# A nanobody against an ATP-binding cassette domain

## The starting interface

The starting design is a 118-residue nanobody modelled against a mostly helical surface of an ATP-binding cassette domain-containing protein from Coprobacillaceae.

Target sequence: MIVNSLVSFLFQNYALIDNYTVEKNLQLILDKHDDKRIDDVLDLLHIKDLKSQCVYTLSGGQQQRVALARALLHDTDIMLCDEPTGNLDEHNRDIIIAILKKWMKENKIIIMVTHDLELAKQCDVQLDLNTLS

Starting nanobody: QVQLVESGGGLVQPGGSLRLSCVDSRSFFSLYDLNWYRQAPGKERELVAALTIEDRTNYADSVKGRFTISRDNAKNTVYLQMRDLKPEDTAVYYCNLVPAIDGEQGPWGQGTQVTVSS

Structure prediction before any mutation:
């Protein structure tokens, strides 16, 4: 995966390297090895016990949390999200939304594609691609 | 291992004020729900104040209007500003940080003693 300094990604397909461990996937976007920040973000997302597992062994919801961890570690001004709540129950969906809002308050921009209409209503700007015809 | 350091307690007269502090070394501090609890002798630990990552606050009825929870994310610190202290506020006060997603309370620190007496 090519690391860029301008844009972070949170994709529905996650774009993780399946045969790498969770830890190694996260290390790829860090300039220096940083076990503490990796441990802290995995603990925050309640997946620290998965640190040494290969990504292909994880459920879709677990992979989504790994992708969010990577996005939080990647210090950029813009995050692109593709269905960031698609694999979450309603409780965890609301918490992910709160995390994204907190991230945005650090003078960052989130651009999102979603079928989650309640999430779309909470965005500053929304476009309904289906109604452009 | 998580280490929470509470400070700012002491002996104060009724009507007085204290500000408690709790410092934590974890990254992503701004993404934690923050809580203050207290435990008086012979009683169970009770929630006193909470501050969510959405910046919503919740207070025990006994302290509403007198206590204010706040955070300083740059210093990884949560505060409890206590005003108009009463003898009933005498307790050991503990902070606790909870991850916003599926979080469980972590281990407790030693706390800080607040004693309100004339």
């Amino acid at each position: 995966m090519i690391v860029n300094s301008l844009v972070s990604f949170l994709f529905q397909n996650y774009a993780l390297i399946d045969n790498y461990t969770v830890e190694k996937n996260l290390q790829l976007i860090l300039d220096k090895h940083d076990d503490k920040r990796i441990d802290d973000v995995l603990d925050l997302l309640h997946i620290k016990d998965l640190k040494s597992q290969c990504v292909y062994t994880l459920s879709g919801g677990q992979q989504q949390r790994v992708a969010l961890a990577r996005a939080l570690l990647h210090d950029t001004d813009i995050m692109l999200c593709d269905e960031p709540t698609g694999n979450l129950d309603e409780h965890n969906r609301d918490i992910i939304i709160a995390i994204l809002k907190k991230w945005m308050k650090e003078n960052k921009i989130i651009i999102m594609v979603t079928h989650d209409l309640e999430l779309a209503k909470q965005c500053d700007v929304q476009l309904d691609l289906n109604t452009l015809s | 291992q998580v280490q929470l350091v509470e400070s700012g307690g002491g002996l104060v007269q009724p009507g007085g004020s204290l500000r408690l502090s709790c410092v934590d070394s974890r990254s992503f501090f701004s993404l934690y729900d923050l809580n203050w609890y207290r435990q008086a002798p012979g009683k169970e630990r009770e929630l006193v104040a909470a501050l969510t990552i959405e910046d919503r606050t919740n207070y025990a009825d006994s302290v509403k209007g007198r206590f204010t929870i706040s955070r300083d994310n740059a210093k990884n610190t949560v505060y409890l500003q206590m005003r108009d202290l009463k003898p009933e506020d005498t307790a050991v006060y503990y902070c606790n940080l909870v991850p916003a997603i599926d979080g469980e309370q972590g281990p407790w620190g030693q706390g800080t003693q607040v004693t309100v007496s004339s």

Numbering runs sequentially along each chain, with no antibody scheme. The structures and the effects of each mutation are inferred from computer predictions, not measured.

In CDR1, Phe28 and Leu31 cover a hydrophobic patch around the target's Leu44 and Leu72, while Arg26 pairs with the target's Asp43. CDR2 lies along the target helix bearing Ala98 and Lys102. In CDR3, Ile101 meets the target's Ile95, Ile96 and Ile99, and Asp102 pairs with its Arg65. Each step below mutates the working design, the best nanobody so far.

## CDR2 and CDR3 along the Ile95 helix

Step 1 is I53W, in CDR2, which probably leaves the binder holding the target about as tightly. Tryptophan keeps isoleucine's contact with the target's Ala98 and its backbone hydrogen bond to Lys102, and also leans on that lysine. The extra bulk fits without evident benefit, so Ile53 stays.

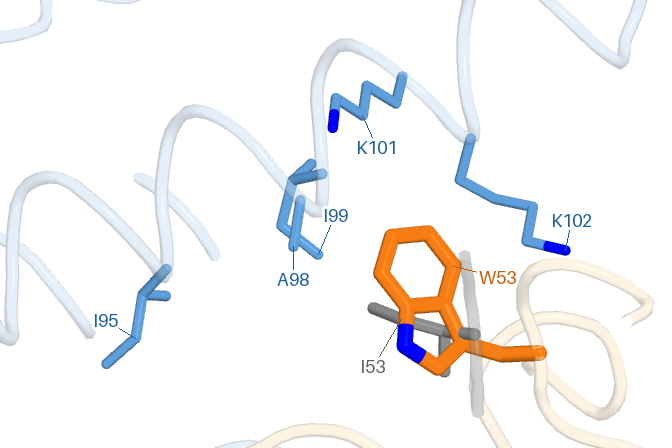
I53W near the target's Ala98 and Lys102, with the old side chain gray, the new one orange and target residues blue. Each close-up shows one of several predicted models, with close polar atoms joined by dashes; only those that persist from model to model count as bonds in the text.

In step 2, for the CDR3 variant A100I, predicted affinity holds steady. Alanine only grazes the target's Ile95, whereas isoleucine rests on both Ile95 and Ile99. The binder's Ile101 reaches the target's Leu45, but it and Leu31 lose Ile99. Hydrophobic contact seems to be redistributed more than added, and Ala100 remains.

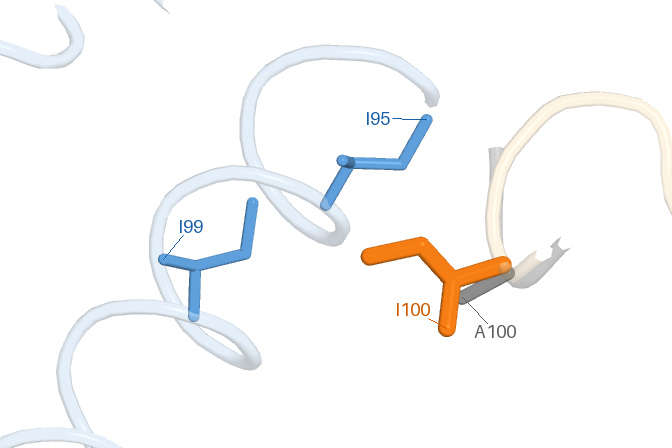
A100I beside the target's Ile95 and Ile99.

Step 3 evaluates D102S, also in CDR3, and this binder is predicted to bind about as strongly as the working design. Serine gives up the salt bridge to the target's Arg65 and settles against His46, while the binder's Ile101 gains the target's Leu45. Either the bridge is worth little or the new contacts offset it. Asp102 stays.

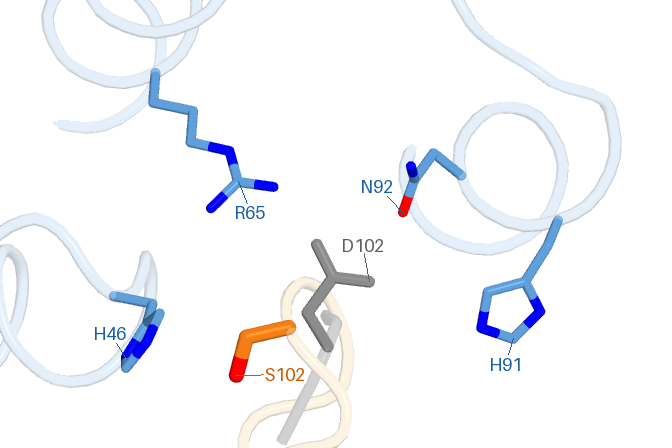
D102S with the target's His46 and Arg65.

## Across the three loops

Step 4 sets S27Y, in CDR1, against the working design, and the computed outcome is positive for binding. Serine touches only the target's Asp40. Tyrosine loses the side-chain hydrogen bond there but keeps the backbone one, and extends over Lys36 and Arg37. Both have long carbon stems that a ring can lie against, which may explain the gain. S27Y is carried forward.

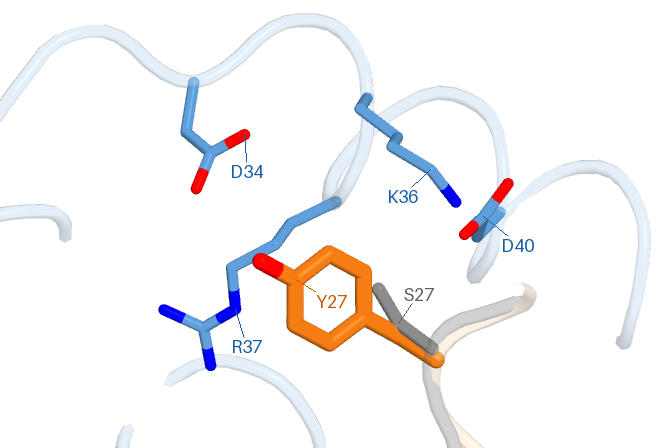
S27Y among the target's Lys36, Arg37 and Asp40.

Step 5, I53L, probably leaves binding about as tight as before. Leucine preserves the hold on the target's Ala98 and Lys102 and adds Ile99, with small contact gains for the binder's Tyr32 and Ile101. As with tryptophan, extra contact brings no clear reward, suggesting a tolerant position. Ile53 is retained.

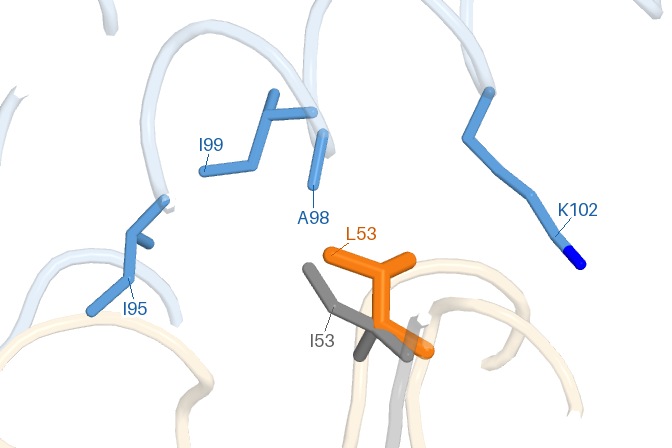
I53L beside the target's Ala98, Ile99 and Lys102.

With Y32F in CDR1, step 6, predicted affinity declines. Either ring lies on the target's Leu44, and the binder's Asp102 even gains a hydrogen bond to the target's His91, so these contacts do not explain the drop. The missing hydroxyl may matter, since Tyr32 bonds to the target's Leu44 backbone in the step 5 model. Tyrosine stays.

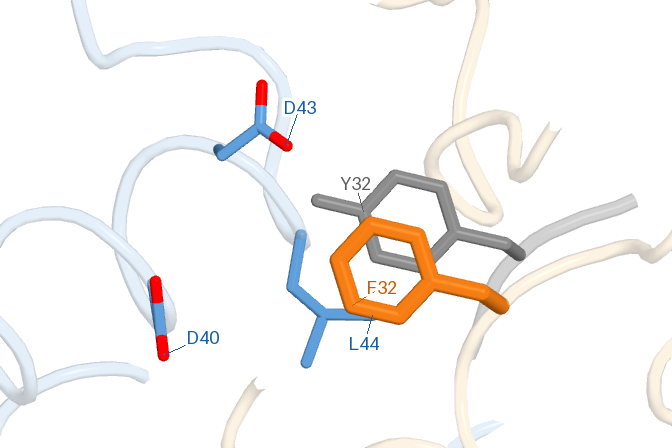
Y32F near the target's Asp43 and Leu44.

Step 7 evaluates D102S again, now with Tyr27 present, and the variant is expected to match the working design in binding strength. Serine trades the Arg65 salt bridge and a backbone hydrogen bond to the target's His46 for simple contact with that histidine. The charge looks dispensable in both backgrounds, but removing it gains nothing, so Asp102 remains.

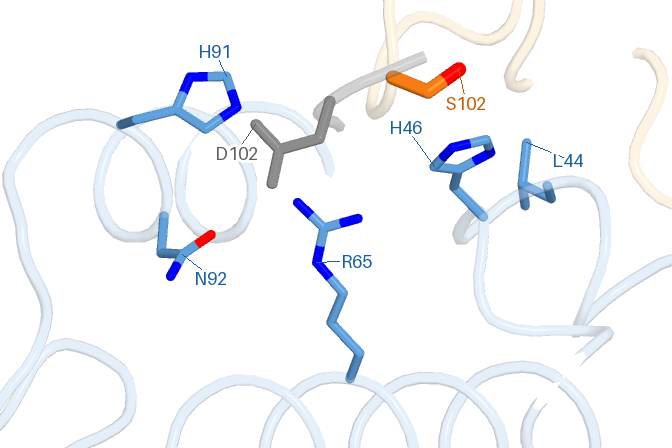
D102S with the target's Leu44, His46 and Arg65.

Step 8 is I101F, in CDR3, and the computed result favors binding. In the working design, isoleucine rests only on the target's Ile95. Phenylalanine reaches Leu45, Arg65, Asn92, Ile95 and Ile96, and its backbone hydrogen-bonds to His46. The binder's Tyr32 and Ala100 gain bonds to the target's Leu44 backbone, although Asp102 loses its salt bridge. The larger ring appears to fill this recess and seat the loop. I101F joins the working design.

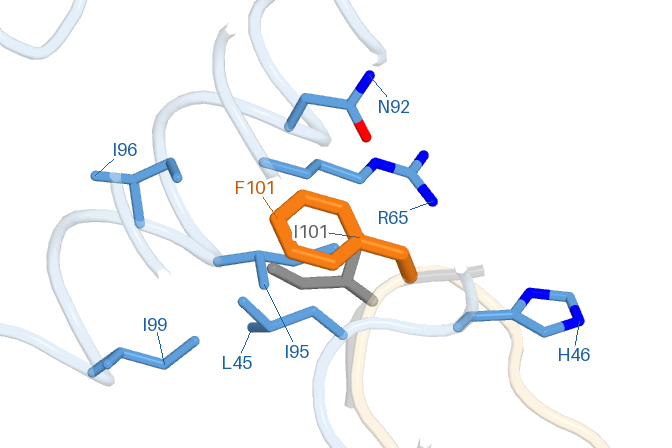
I101F among the target's Leu45, His46, Arg65, Asn92, Ile95 and Ile96.

## CDR1 and the neighboring loops

Step 9, S30Y in CDR1, probably makes the binder hold the target more tightly. Serine's hydrogen bond to the target's Glu106 gives way to a ring lying against Lys102, while the binder's Tyr27 eases off the target's Asp40. Covering a lysine's stem plausibly outweighs a small polar contact that competes with water. S30Y is kept.

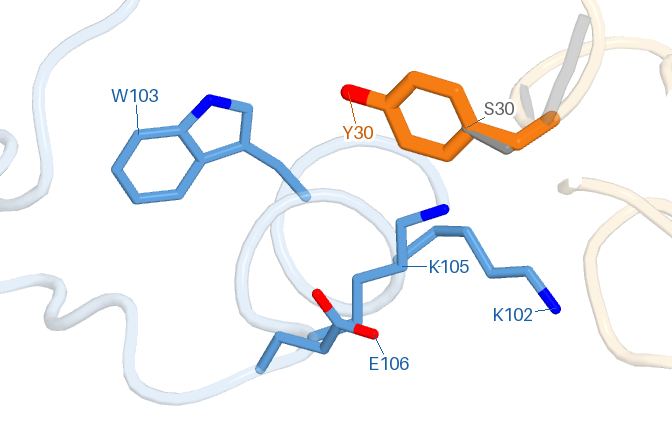
S30Y near the target's Lys102 and Glu106.

For Y27E, step 10, modelled affinity is about unchanged. Glutamate no longer covers the target's Lys36, but it still lies along Arg37, forms a salt bridge with it and keeps the backbone bond to Asp40. The binder's Arg71 also comes near the like-charged Lys102 of the target. Charge pairing apparently can substitute for the ring. Tyr27 stays.

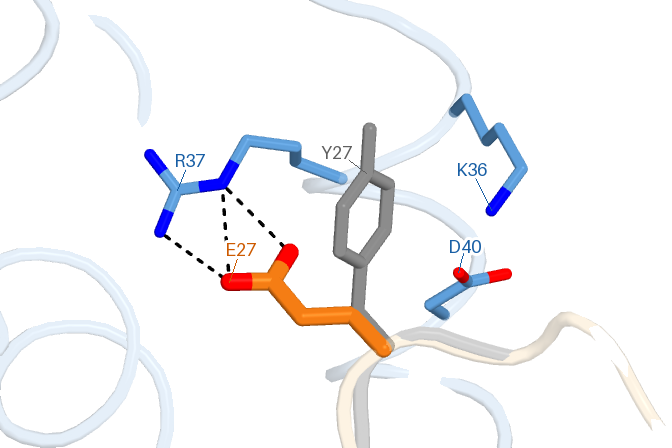
Y27E with the target's Lys36, Arg37 and Asp40.

Step 11 evaluates D55L, in CDR2, and this binder is predicted to bind far more weakly. Aspartate forms a salt bridge with the target's Lys102, whereas leucine finds no lasting partner. The effects spread: the binder's Arg26 and Tyr32 lose the target's Asp43, Leu31 loses Lys102, and Glu54 approaches the target's similarly charged Asp94. A few contacts form elsewhere, but the lost bridge seems to help position the whole nanobody. Asp55 is retained.

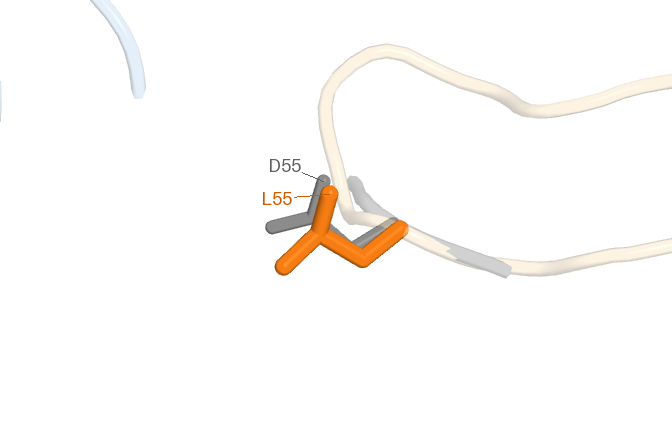
D55L, with the old binder laid onto the new pose and no target residue close enough to draw.

Step 12 compares F28M, in CDR1, with the working design, and the computed outcome is strongly negative for binding. Phenylalanine sits among the target's Asp40, Val41, Leu44, Leu72 and Leu73. Methionine keeps only Leu72 and adds Asp75. The binder's Tyr27 shifts from Lys36 toward Leu72 and Leu73, and Tyr32 loses its bond to the Leu44 backbone. A flexible chain, though hydrophobic, seems unable to fill this site as a flat ring does. Phe28 stays.

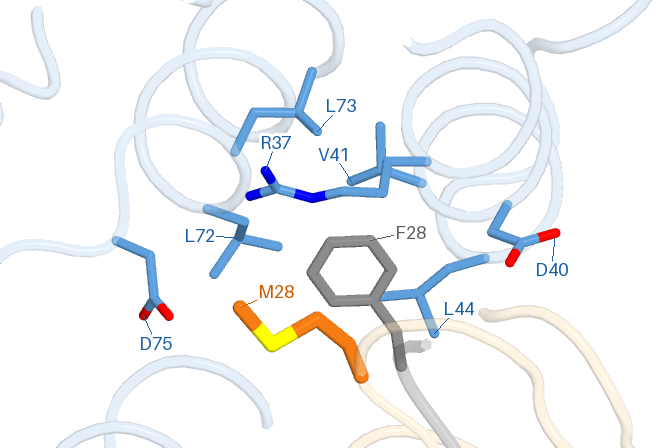
F28M among the target's Val41, Leu44, Leu72, Leu73 and Asp75.

Step 13, Y27F, probably leaves the binder just about as tightly bound. Phenylalanine reproduces tyrosine's contacts with the target's Lys36 and Arg37 and the backbone bond to Asp40. Here, unlike at position 32, the hydroxyl appears unnecessary. The working design keeps Tyr27.

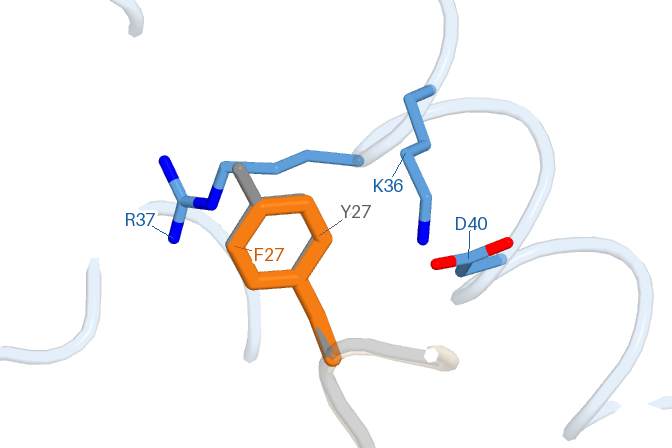
Y27F against the target's Lys36, Arg37 and Asp40.

In step 14, with G103D in CDR3, predicted affinity falls. Glycine just brushes the target's His46, and aspartate makes no stable contact, although the binder's Asp102 now touches that histidine. The contacts offer little explanation; the loop may need glycine's flexibility or be strained by adjacent negative charges. Gly103 remains.

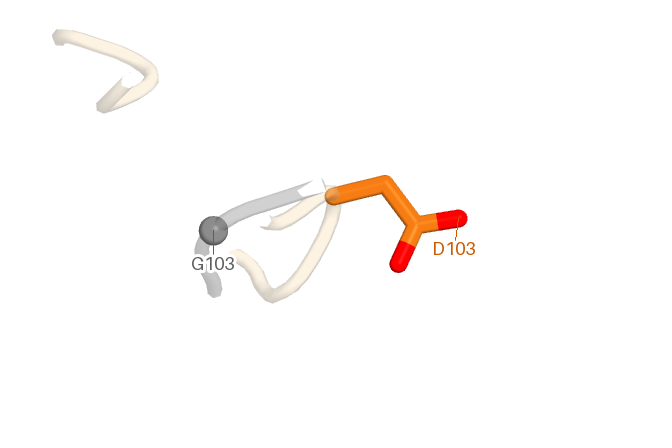
G103D, with the old binder superimposed on the new pose and no target residue near enough to show.

Step 15 evaluates the reversion Y27S, which is expected to bind much more weakly than the working design. Serine regains its side-chain hydrogen bond to the target's Asp40 but leaves Lys36 and Arg37 uncovered. The binder's Phe101 also loses its backbone bond to His46, and Arg71 nears the target's Lys102. Tyrosine, phenylalanine and glutamate all reach Arg37, so that reach is likely what serine lacks. Tyr27 stays.

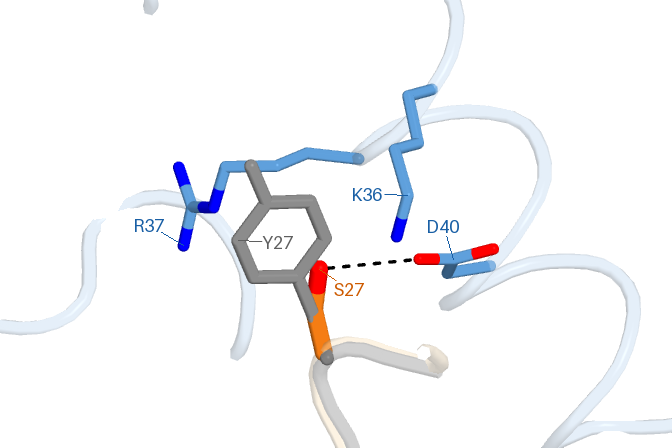
Y27S beside the target's Lys36, Arg37 and Asp40.

## The assembled complex

The best design carries S27Y, S30Y and I101F. It is predicted to bind far better than the starting nanobody, and its interface is modelled with confidence.

Its sequence: QVQLVESGGGLVQPGGSLRLSCVDSRYFFYLYDLNWYRQAPGKERELVAALTIEDRTNYADSVKGRFTISRDNAKNTVYLQMRDLKPEDTAVYYCNLVPAFDGEQGPWGQGTQVTVSS

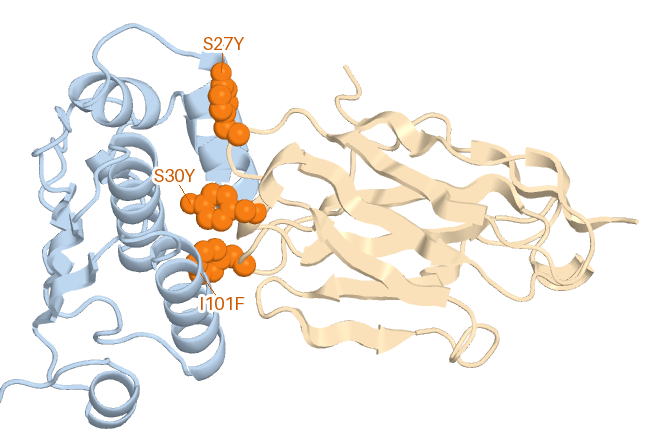
The whole final complex, with the target pale blue, the binder pale orange and the side chains that differ from the start as orange spheres.

## What this target wants

The predictions favor aromatic rings in two largely hydrophobic sites: the binder's Phe28 against the target's Val41, Leu44, Leu72 and Leu73, and Phe101 between its Leu45, Ile95 and Ile96.

They also favor engaging the target's basic residues. Binder position 27 needs to reach Arg37, with either a ring or glutamate, while Tyr30 lies against Lys102 and Asp55 pairs with that lysine's charge. Tyrosine is preferred at position 32, where it hydrogen-bonds to the target's Asp43 and Leu44 backbone in the final model. Positions 53, 100 and 102 tolerate the substitutions tried, without clear gain.

The models argue against serine at binder positions 27 and 30, methionine at 28, removing the hydroxyl at 32, replacing the acid at 55 with leucine, and aspartate in place of Gly103.